Nanobody recognition of a HicB family antitoxin

The target was a HicB family antitoxin from Acidobacteriota, possibly a single domain of the protein.

Target sequence: MEYKGFNAKVEYSADDEVFWGRLLGVDDIVTFEGKSVRELKRSMKDSVEFYLDICSRAGQEPRKKFSGKLLLRLTPELHAEIAKAAEASGQSINEWSKRVFQQAVKG

The starting binder was a nanobody of 122 residues: QVQLVETGGGLVQAGGSLRLSCAASGNIFDIYYFGWYRQAPGKQRELVAAITDYRNLLYADSVQGRFTISRDNAKNAVYLQMNSLTPEDTAVYFCNADDRYGDGDDPSPDYWGQGTQVTVSS

Here is the predicted structure of the unmutated complex.
Amino acid sequence: MEYKGFNAKVEYSADDEVFWGRLLGVDDIVTFEGKSVRELKRSMKDSVEFYLDICSRAGQEPRKKFSGKLLLRLTPELHAEIAKAAEASGQSINEWSKRVFQQAVKG
Amino acid sequence: QVQLVETGGGLVQAGGSLRLSCAASGNIFDIYYFGWYRQAPGKQRELVAAITDYRNLLYADSVQGRFTISRDNAKNAVYLQMNSLTPEDTAVYFCNADDRYGDGDDPSPDYWGQGTQVTVSS
């Protein structure tokens, strides 16, 4: 589910007989509900508009800020292969990895 | 046209609980959402929690799992249950409401209470 570049995680609650949604990619906890897919979509739209309005009034950035630092947990074997590839291209692991990630996200 | 009155603030020890209440009165037609904000000395006002009439919920990350917002539409009231309080929760807490009409693009008026002091001692 997507609205204005926000995605949501959706779950069904049998106890309440409703669908629950939560916005992704934000620091705050924003949830909504609906008894049908149609109602859930409207509720998501309302939640996004509400969150954007609140963030605007507070001078707050609505989307999660990223530091640019990324910690990966790799197998020792993959780590060694990456280090070898970076050395062969005359780059640090960081420089080599940034190039690979950039190509992968751009397509 | 709408008046908001907060109650339930006070002094509490760390680890304690408080329940804030906010009642809306006046020329109320339809309140689409209630919110709780707080402002600590020397800091900007920040969102704490909000709830819409469609049960859309918003909580600041800093209060998740400790605070619970709820509303009573029959009484036009909103509540904030605050558990596991720490000195960092010390602030003036403000109730906020938005009374939106229909399908217009007309700006909805913002309503704010005068605030209630919450002080959490160590």

The site comprised a stretch of the target running from loop residue Asp27 through strand residues Asp28 to Glu33, together with a helical surface extending to Arg57. Numbering is sequential along each chain and follows no antibody scheme. All structures and outcomes were computed, and none was measured in an experiment. The starting nanobody, which could not be placed on the target with confidence, served as the initial running best.

1. The replacement Y59S, in the binder's CDR2, left predicted affinity essentially unchanged. It exchanged an aromatic ring for a small polar side chain, but the binding mode remained uncertain, and the starting sequence was kept.

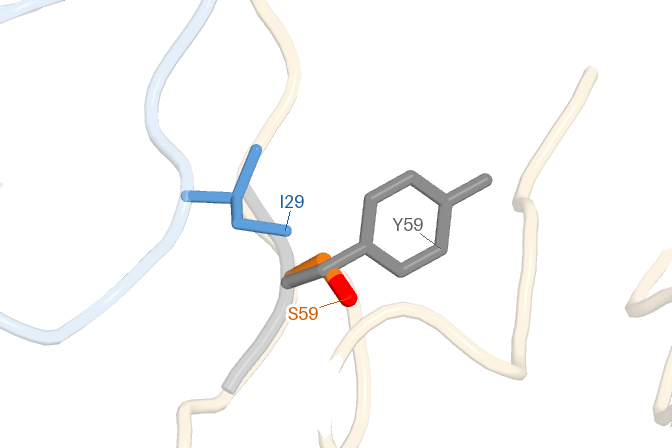
Y59S is shown near target Ile29, with the old side chain in gray, the new one in orange and target residues in blue. Throughout, dashed lines are the polar contacts of just the one model drawn; some don't hold up in repeat predictions, and the text doesn't count them.

2. With Y54N and L58S together, predicted affinity was lower. Both removed hydrophobic bulk from CDR2. Neither this design nor its parent had a reliable pose, so no contact could account for the decline.

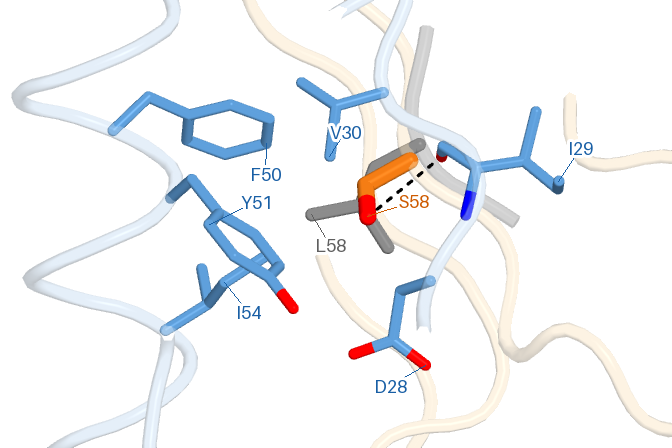
L58S is shown with target Asp28, Ile29, Val30, Phe50, Tyr51 and Ile54.

3. L58G was disfavored by the calculation. Glycine offers no side chain for packing and makes a backbone more flexible. Either might have mattered, but the pose was still unresolved.

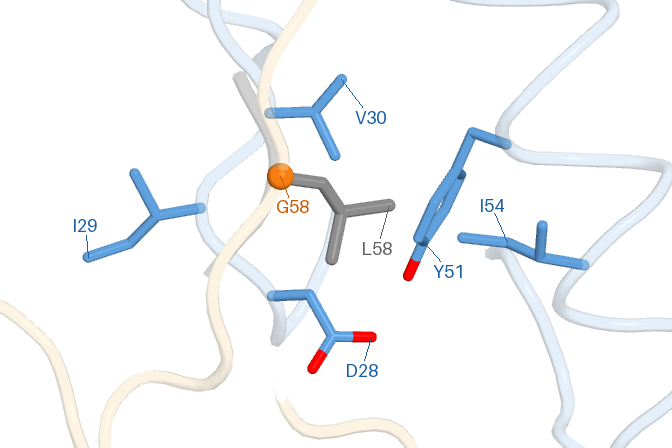
L58G is shown with target Asp28, Ile29, Val30, Tyr51 and Ile54.

4. N56Y lowered predicted affinity. It put a large ring in place of a compact amide in CDR2, again without yielding dependable contacts to interpret.

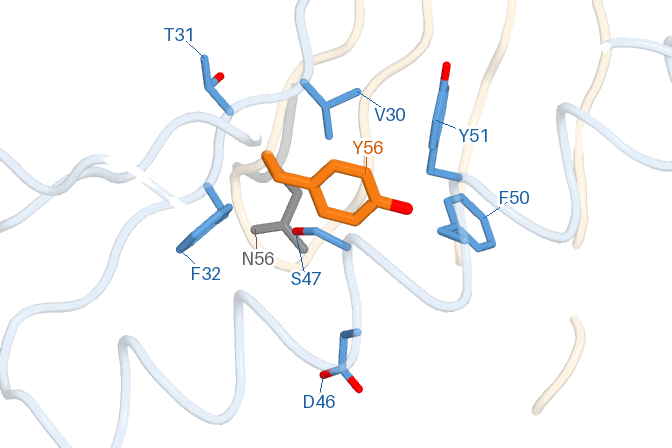
N56Y is shown among target residues including Thr31, Phe32, Ser47 and Phe50.

5. After L57K, predicted affinity was about the same. The new CDR2 lysine was modelled with a backbone-to-backbone hydrogen bond to target Thr31, a bond that requires no particular side chain. The starting sequence remained the running best.

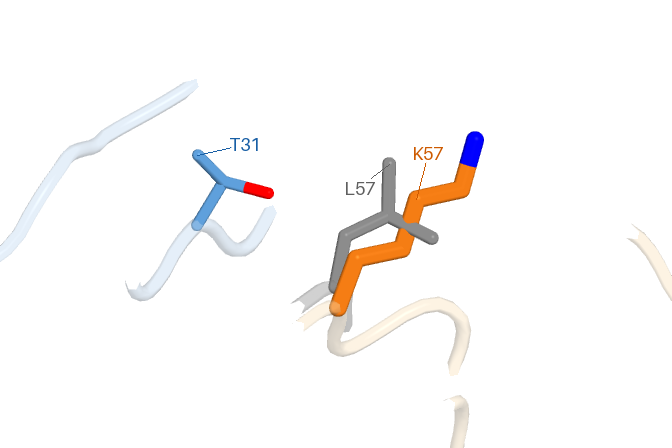
L57K is shown beside target Thr31.

6. The calculation disfavored the pair R55S and Y59F. One replacement removed a positive charge from CDR2 and the other a hydroxyl. With no trustworthy pose, the cause stayed unknown.

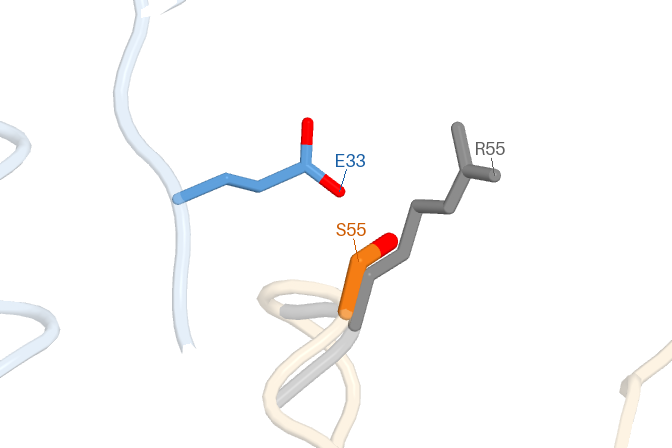
R55S is shown near target Glu33.

7. R55G with N56S made little difference to predicted affinity. The binder could now be placed at these positions: Gly55 grazed target Thr31, Phe32 and Glu33, and Ser56 formed a hydrogen bond to target Ser47. The pair was not carried forward.

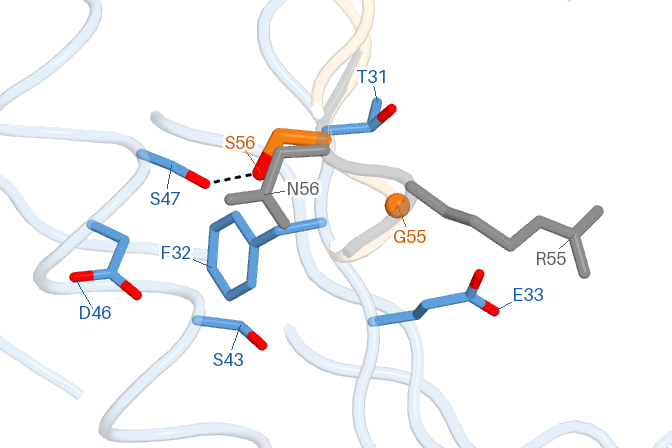
N56S and R55G are shown with target Thr31, Phe32, Glu33, Ser43, Asp46 and Ser47.

8. When N56S was combined with Y59S, predicted affinity rose, and this design became the running best. Where the parent had no settled pose, binder Ser56 lay against target Ser47 and hydrogen-bonded to it, while the backbone of binder Ser59 paired with that of target Ile29. The smaller side chains may have let CDR2 settle along the target's strand. Y59S alone had been neutral and N56S was never tried alone, so the gain belonged to the pair.

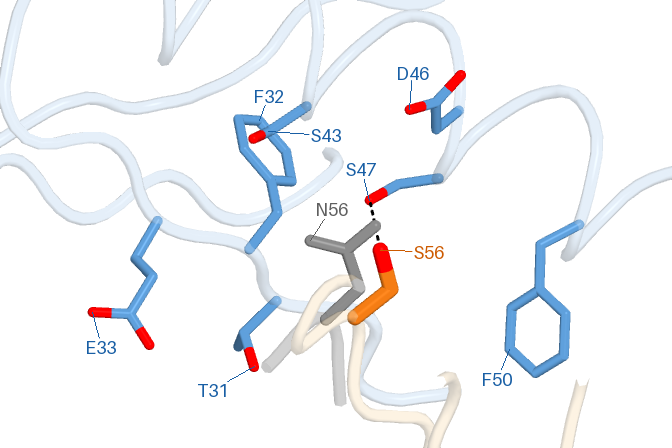
N56S is shown among target residues including Thr31, Phe32, Ser47 and Phe50.

9. S56M was disfavored by the calculation. Methionine touched target Val30, Ser47 and Phe50, but the hydrogen bond to Ser47 disappeared, as did the packing of binder Leu58 on target Phe50. Together with the tyrosine in design 4, this suggested that position 56 had little room and that a bulky residue there disturbed its neighbors.

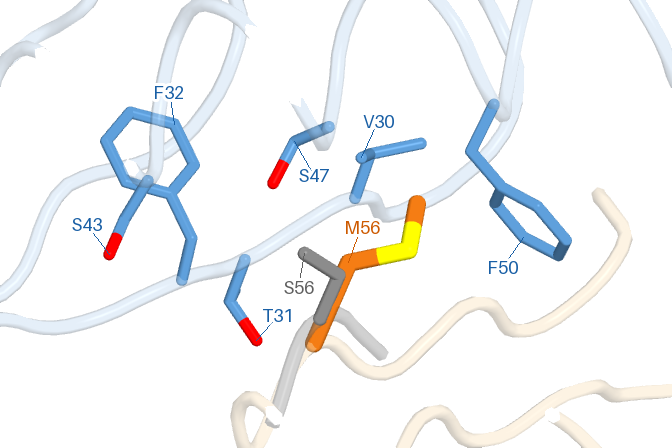
S56M is shown among target residues including Val30, Ser47 and Phe50.

10. Predicted affinity fell with T52M and S59K, both in CDR2. Binder Met52 kept the threonine's contact with target Phe50 and also reached target Asp46. Binder Lys59 retained the backbone bond to target Ile29 and added packing against it. These extra contacts did not explain the loss, which could not be assigned to either replacement.

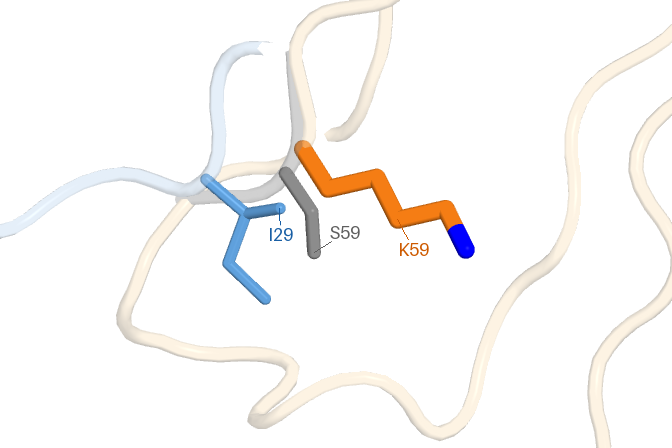
S59K is shown beside target Ile29.

11. T52S gave higher predicted affinity and joined the running best. Serine rested on target Phe50 as threonine had, but the surroundings changed: binder Ser56 now also met Phe50, and binder Leu58 reached target Ile54. Removing one methyl group apparently let CDR2 sit closer to the helix. The new fit also brought binder Asp98 near the like charge of target Asp53.

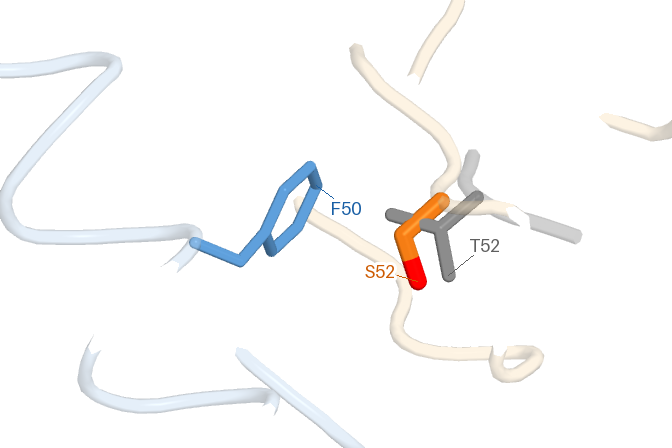
T52S is shown against target Phe50.

12. With Y54R and S56R, predicted affinity was much lower. Binder Tyr54 had packed on target Asp46, and binder Ser56 had contacted target Ser47 and Phe50. With two arginines, no reliable pose remained. Crowding at position 56 was a plausible cause, although the two effects were not separated.

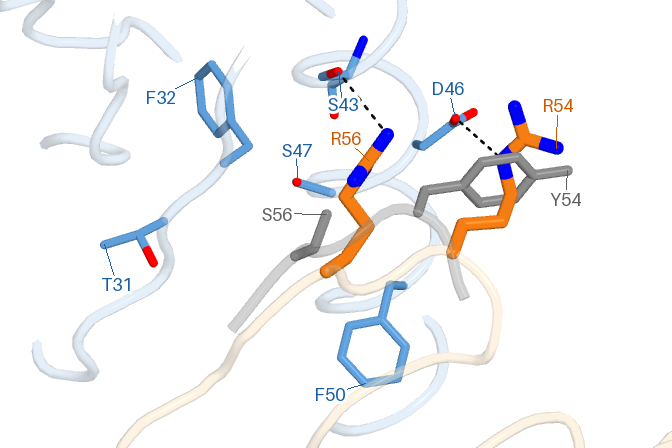
S56R and Y54R are shown among target residues including Asp46, Ser47 and Phe50.

13. D98K, in CDR3, raised predicted affinity greatly and was carried forward. The aspartate had formed a salt bridge with target Arg57 but had also lain close to target Asp53. Lysine gave up the bridge, packed against Arg57 and removed the pairing of negative charges. In CDR1, binder Tyr32 gained a hydrogen bond to the backbone of target Phe50, and Tyr33 gained one to target Asp53. Binder Tyr54 reached target Arg42, while binder Ser56 lost its bond to target Ser47. Relief of repulsion at Asp53, with better seating of CDR1, probably outweighed the lost bonds.

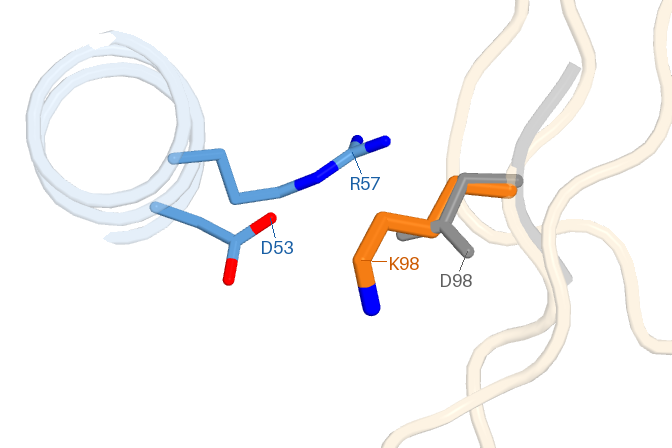
D98K is shown with target Asp53 and Arg57.

14. Y54F plus S59A, each of which deleted a hydroxyl, was disfavored by the calculation. Binder Phe54 still packed on target Arg42 and Asp46, and binder Ala59 kept the backbone bond to target Ile29. The contacts therefore offered no explanation.

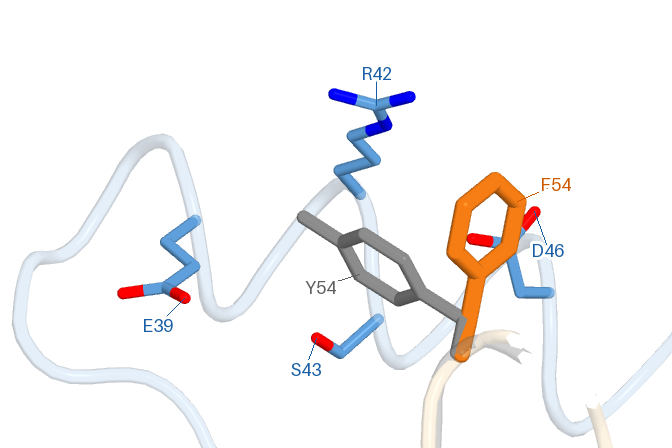
Y54F is shown with target Glu39, Arg42, Ser43 and Asp46.

15. S52T and L57T brought a steep fall in predicted affinity. Binder Thr52 stayed on target Phe50 but lacked the hydrogen bond to target Asp46 that serine made in the running best. Binder Thr57 added a second hydrogen bond to target Thr31, and binder Ser56 regained its bond to target Ser47, yet these did not compensate. Design 11 suggested that the restored methyl at position 52 was partly responsible, though L57T may also have contributed.

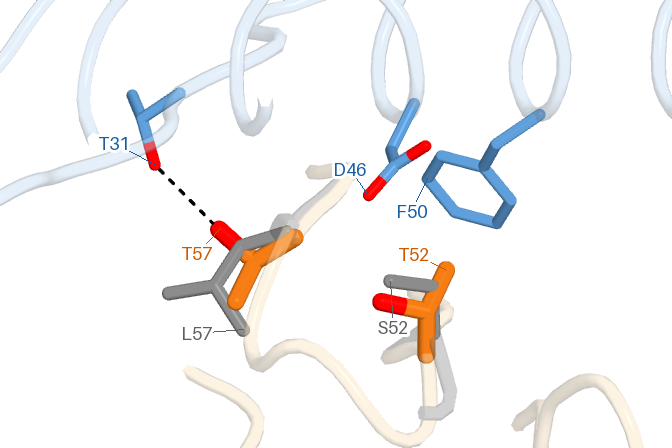
L57T and S52T are shown with target Thr31, Asp46 and Phe50.

16. L57K with L58F was favored by the calculation, giving a new running best. Binder Lys57 kept the leucine's backbone bond to target Thr31. Binder Phe58, like the leucine it replaced, packed on target Phe50, Tyr51 and Ile54, but touched target Asp28 instead of Val30. An aromatic ring plausibly suited this largely hydrophobic patch. The neutral result for L57K in design 5 pointed toward Phe58, but it came from a different background, and L58F was not tested alone.

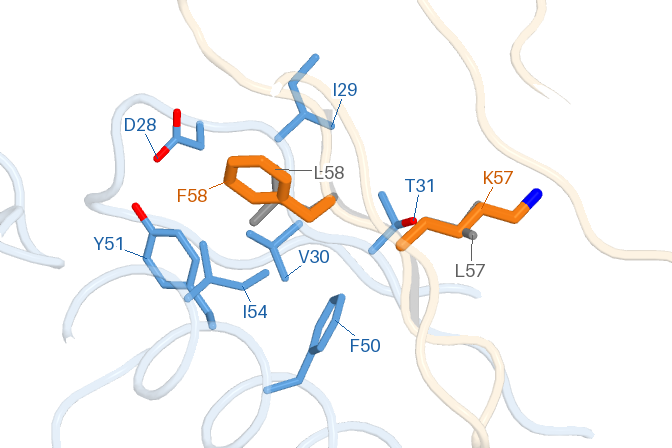
L58F and L57K are shown among target residues including Thr31, Phe50, Tyr51 and Ile54.

17. After F58H, predicted affinity dropped sharply. Histidine hydrogen-bonded to target Asp28 and packed on target Asp28, Val30, Phe50 and Tyr51, but no longer reached Ile54. The new bond seemed poor compensation for placing a smaller, polar ring in a hydrophobic patch, consistent with the earlier declines when serine or glycine occupied this position.

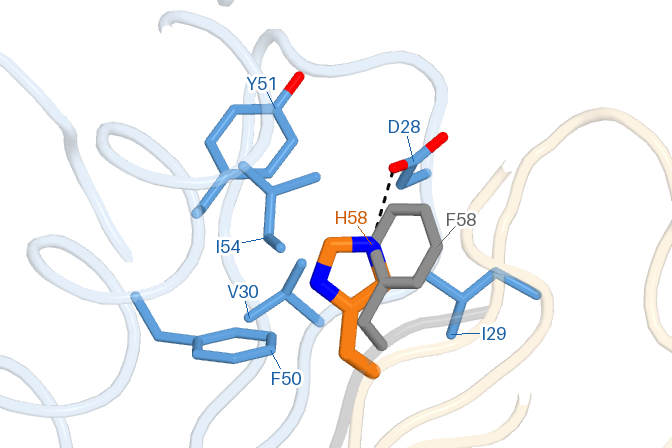
F58H is shown with target Asp28, Ile29, Val30, Phe50, Tyr51 and Ile54.

18. The double replacement Y33W and S52W gave lower predicted affinity. Binder Trp33 kept only the contact with target Phe50, losing the tyrosine's packing on target Ile54 and its hydrogen bonds to target Asp53 and Arg57. Binder Trp52 added contacts with target Val30 and Ser47, including a hydrogen bond to the latter, and binder Ser56 met target Phe32. However, binder Tyr32 and Ala50 lost their contacts with target Phe50, and binder Tyr54 left target Asp46. The two large rings together appeared to shift the binder on the helix.

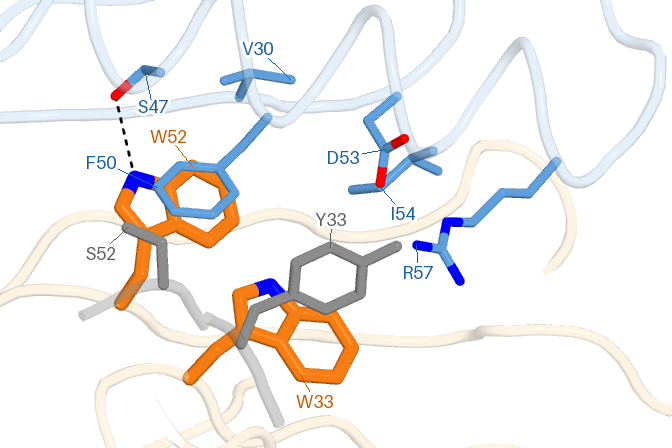
S52W and Y33W are shown with target Val30, Ser47, Phe50, Asp53, Ile54 and Arg57.

19. S59H with D110W was strongly disfavored by the calculation. Binder His59 preserved the backbone bond to target Ile29, but in CDR3, Trp110 merely packed on target Arg57 where aspartate had formed a salt bridge. Binder Tyr33 also lost its bond to Arg57. In the framework, Asp61 lost its contacts with target Asp27 and Asp28, while Gln64 gained one with target Ile29. Both ends of the interface were disturbed, so either replacement could have been costly.

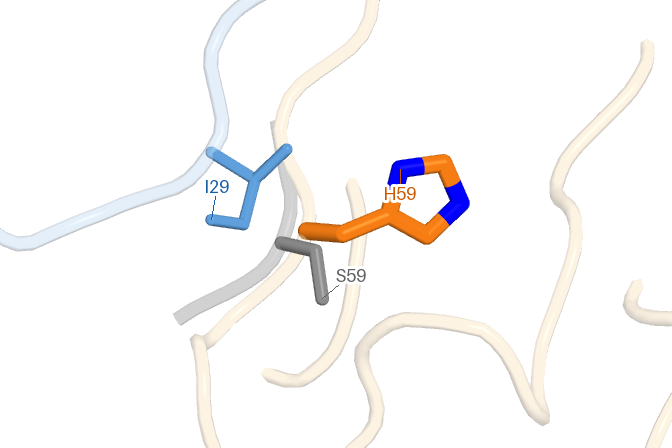
S59H is shown beside target Ile29.

The best design overall was design 16, which carried T52S, N56S, L57K, L58F, Y59S and D98K. Its predicted affinity was far higher than that of the start, and its interface was modelled with confidence.

Final sequence: QVQLVETGGGLVQAGGSLRLSCAASGNIFDIYYFGWYRQAPGKQRELVAAISDYRSKFSADSVQGRFTISRDNAKNAVYLQMNSLTPEDTAVYFCNAKDRYGDGDDPSPDYWGQGTQVTVSS

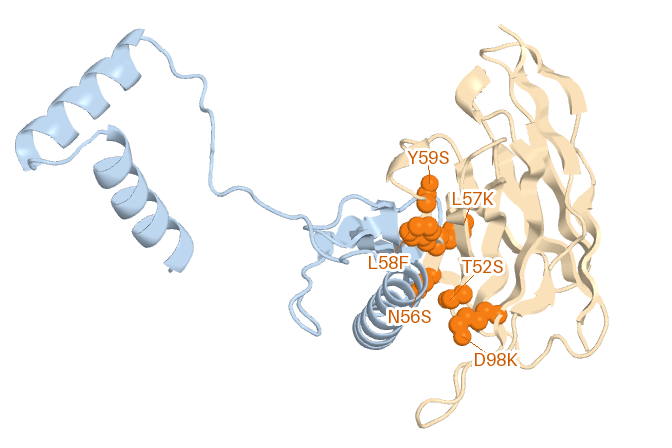
The whole final complex is shown with the target in pale blue, the binder in pale orange and the side chains that differ from the start as orange spheres.

Against this target, the predictions favored a CDR2 that paired with the strand while packing on the helix. Binder positions 57 and 59 made backbone bonds to target Thr31 and Ile29, supported by Asp61 at target Asp27 and Asp28 and by a salt bridge from Arg55 to target Glu33. Target Phe50 was the hub of the packing. Around it, the calculation preferred small serines at binder positions 52 and 56 and a large hydrophobic residue at 58, with phenylalanine in the best design. Binder Tyr32 and Tyr33 supplied both packing and hydrogen bonds to the helix, and Tyr54 rested on target Asp46. Near target Asp53 and Arg57, lysine was favored over aspartate at binder position 98, despite lying near the arginine's positive charge, while binder Asp110 provided the salt bridge.

The predictions argued against bulk at binder positions 52 and 56, a small or polar residue at 58, and a negative charge at 98. They also cautioned, on the evidence of paired replacements only, against giving up binder Tyr33, Tyr54 or Asp110. An added contact was seldom favored when it came at the expense of the surrounding fit.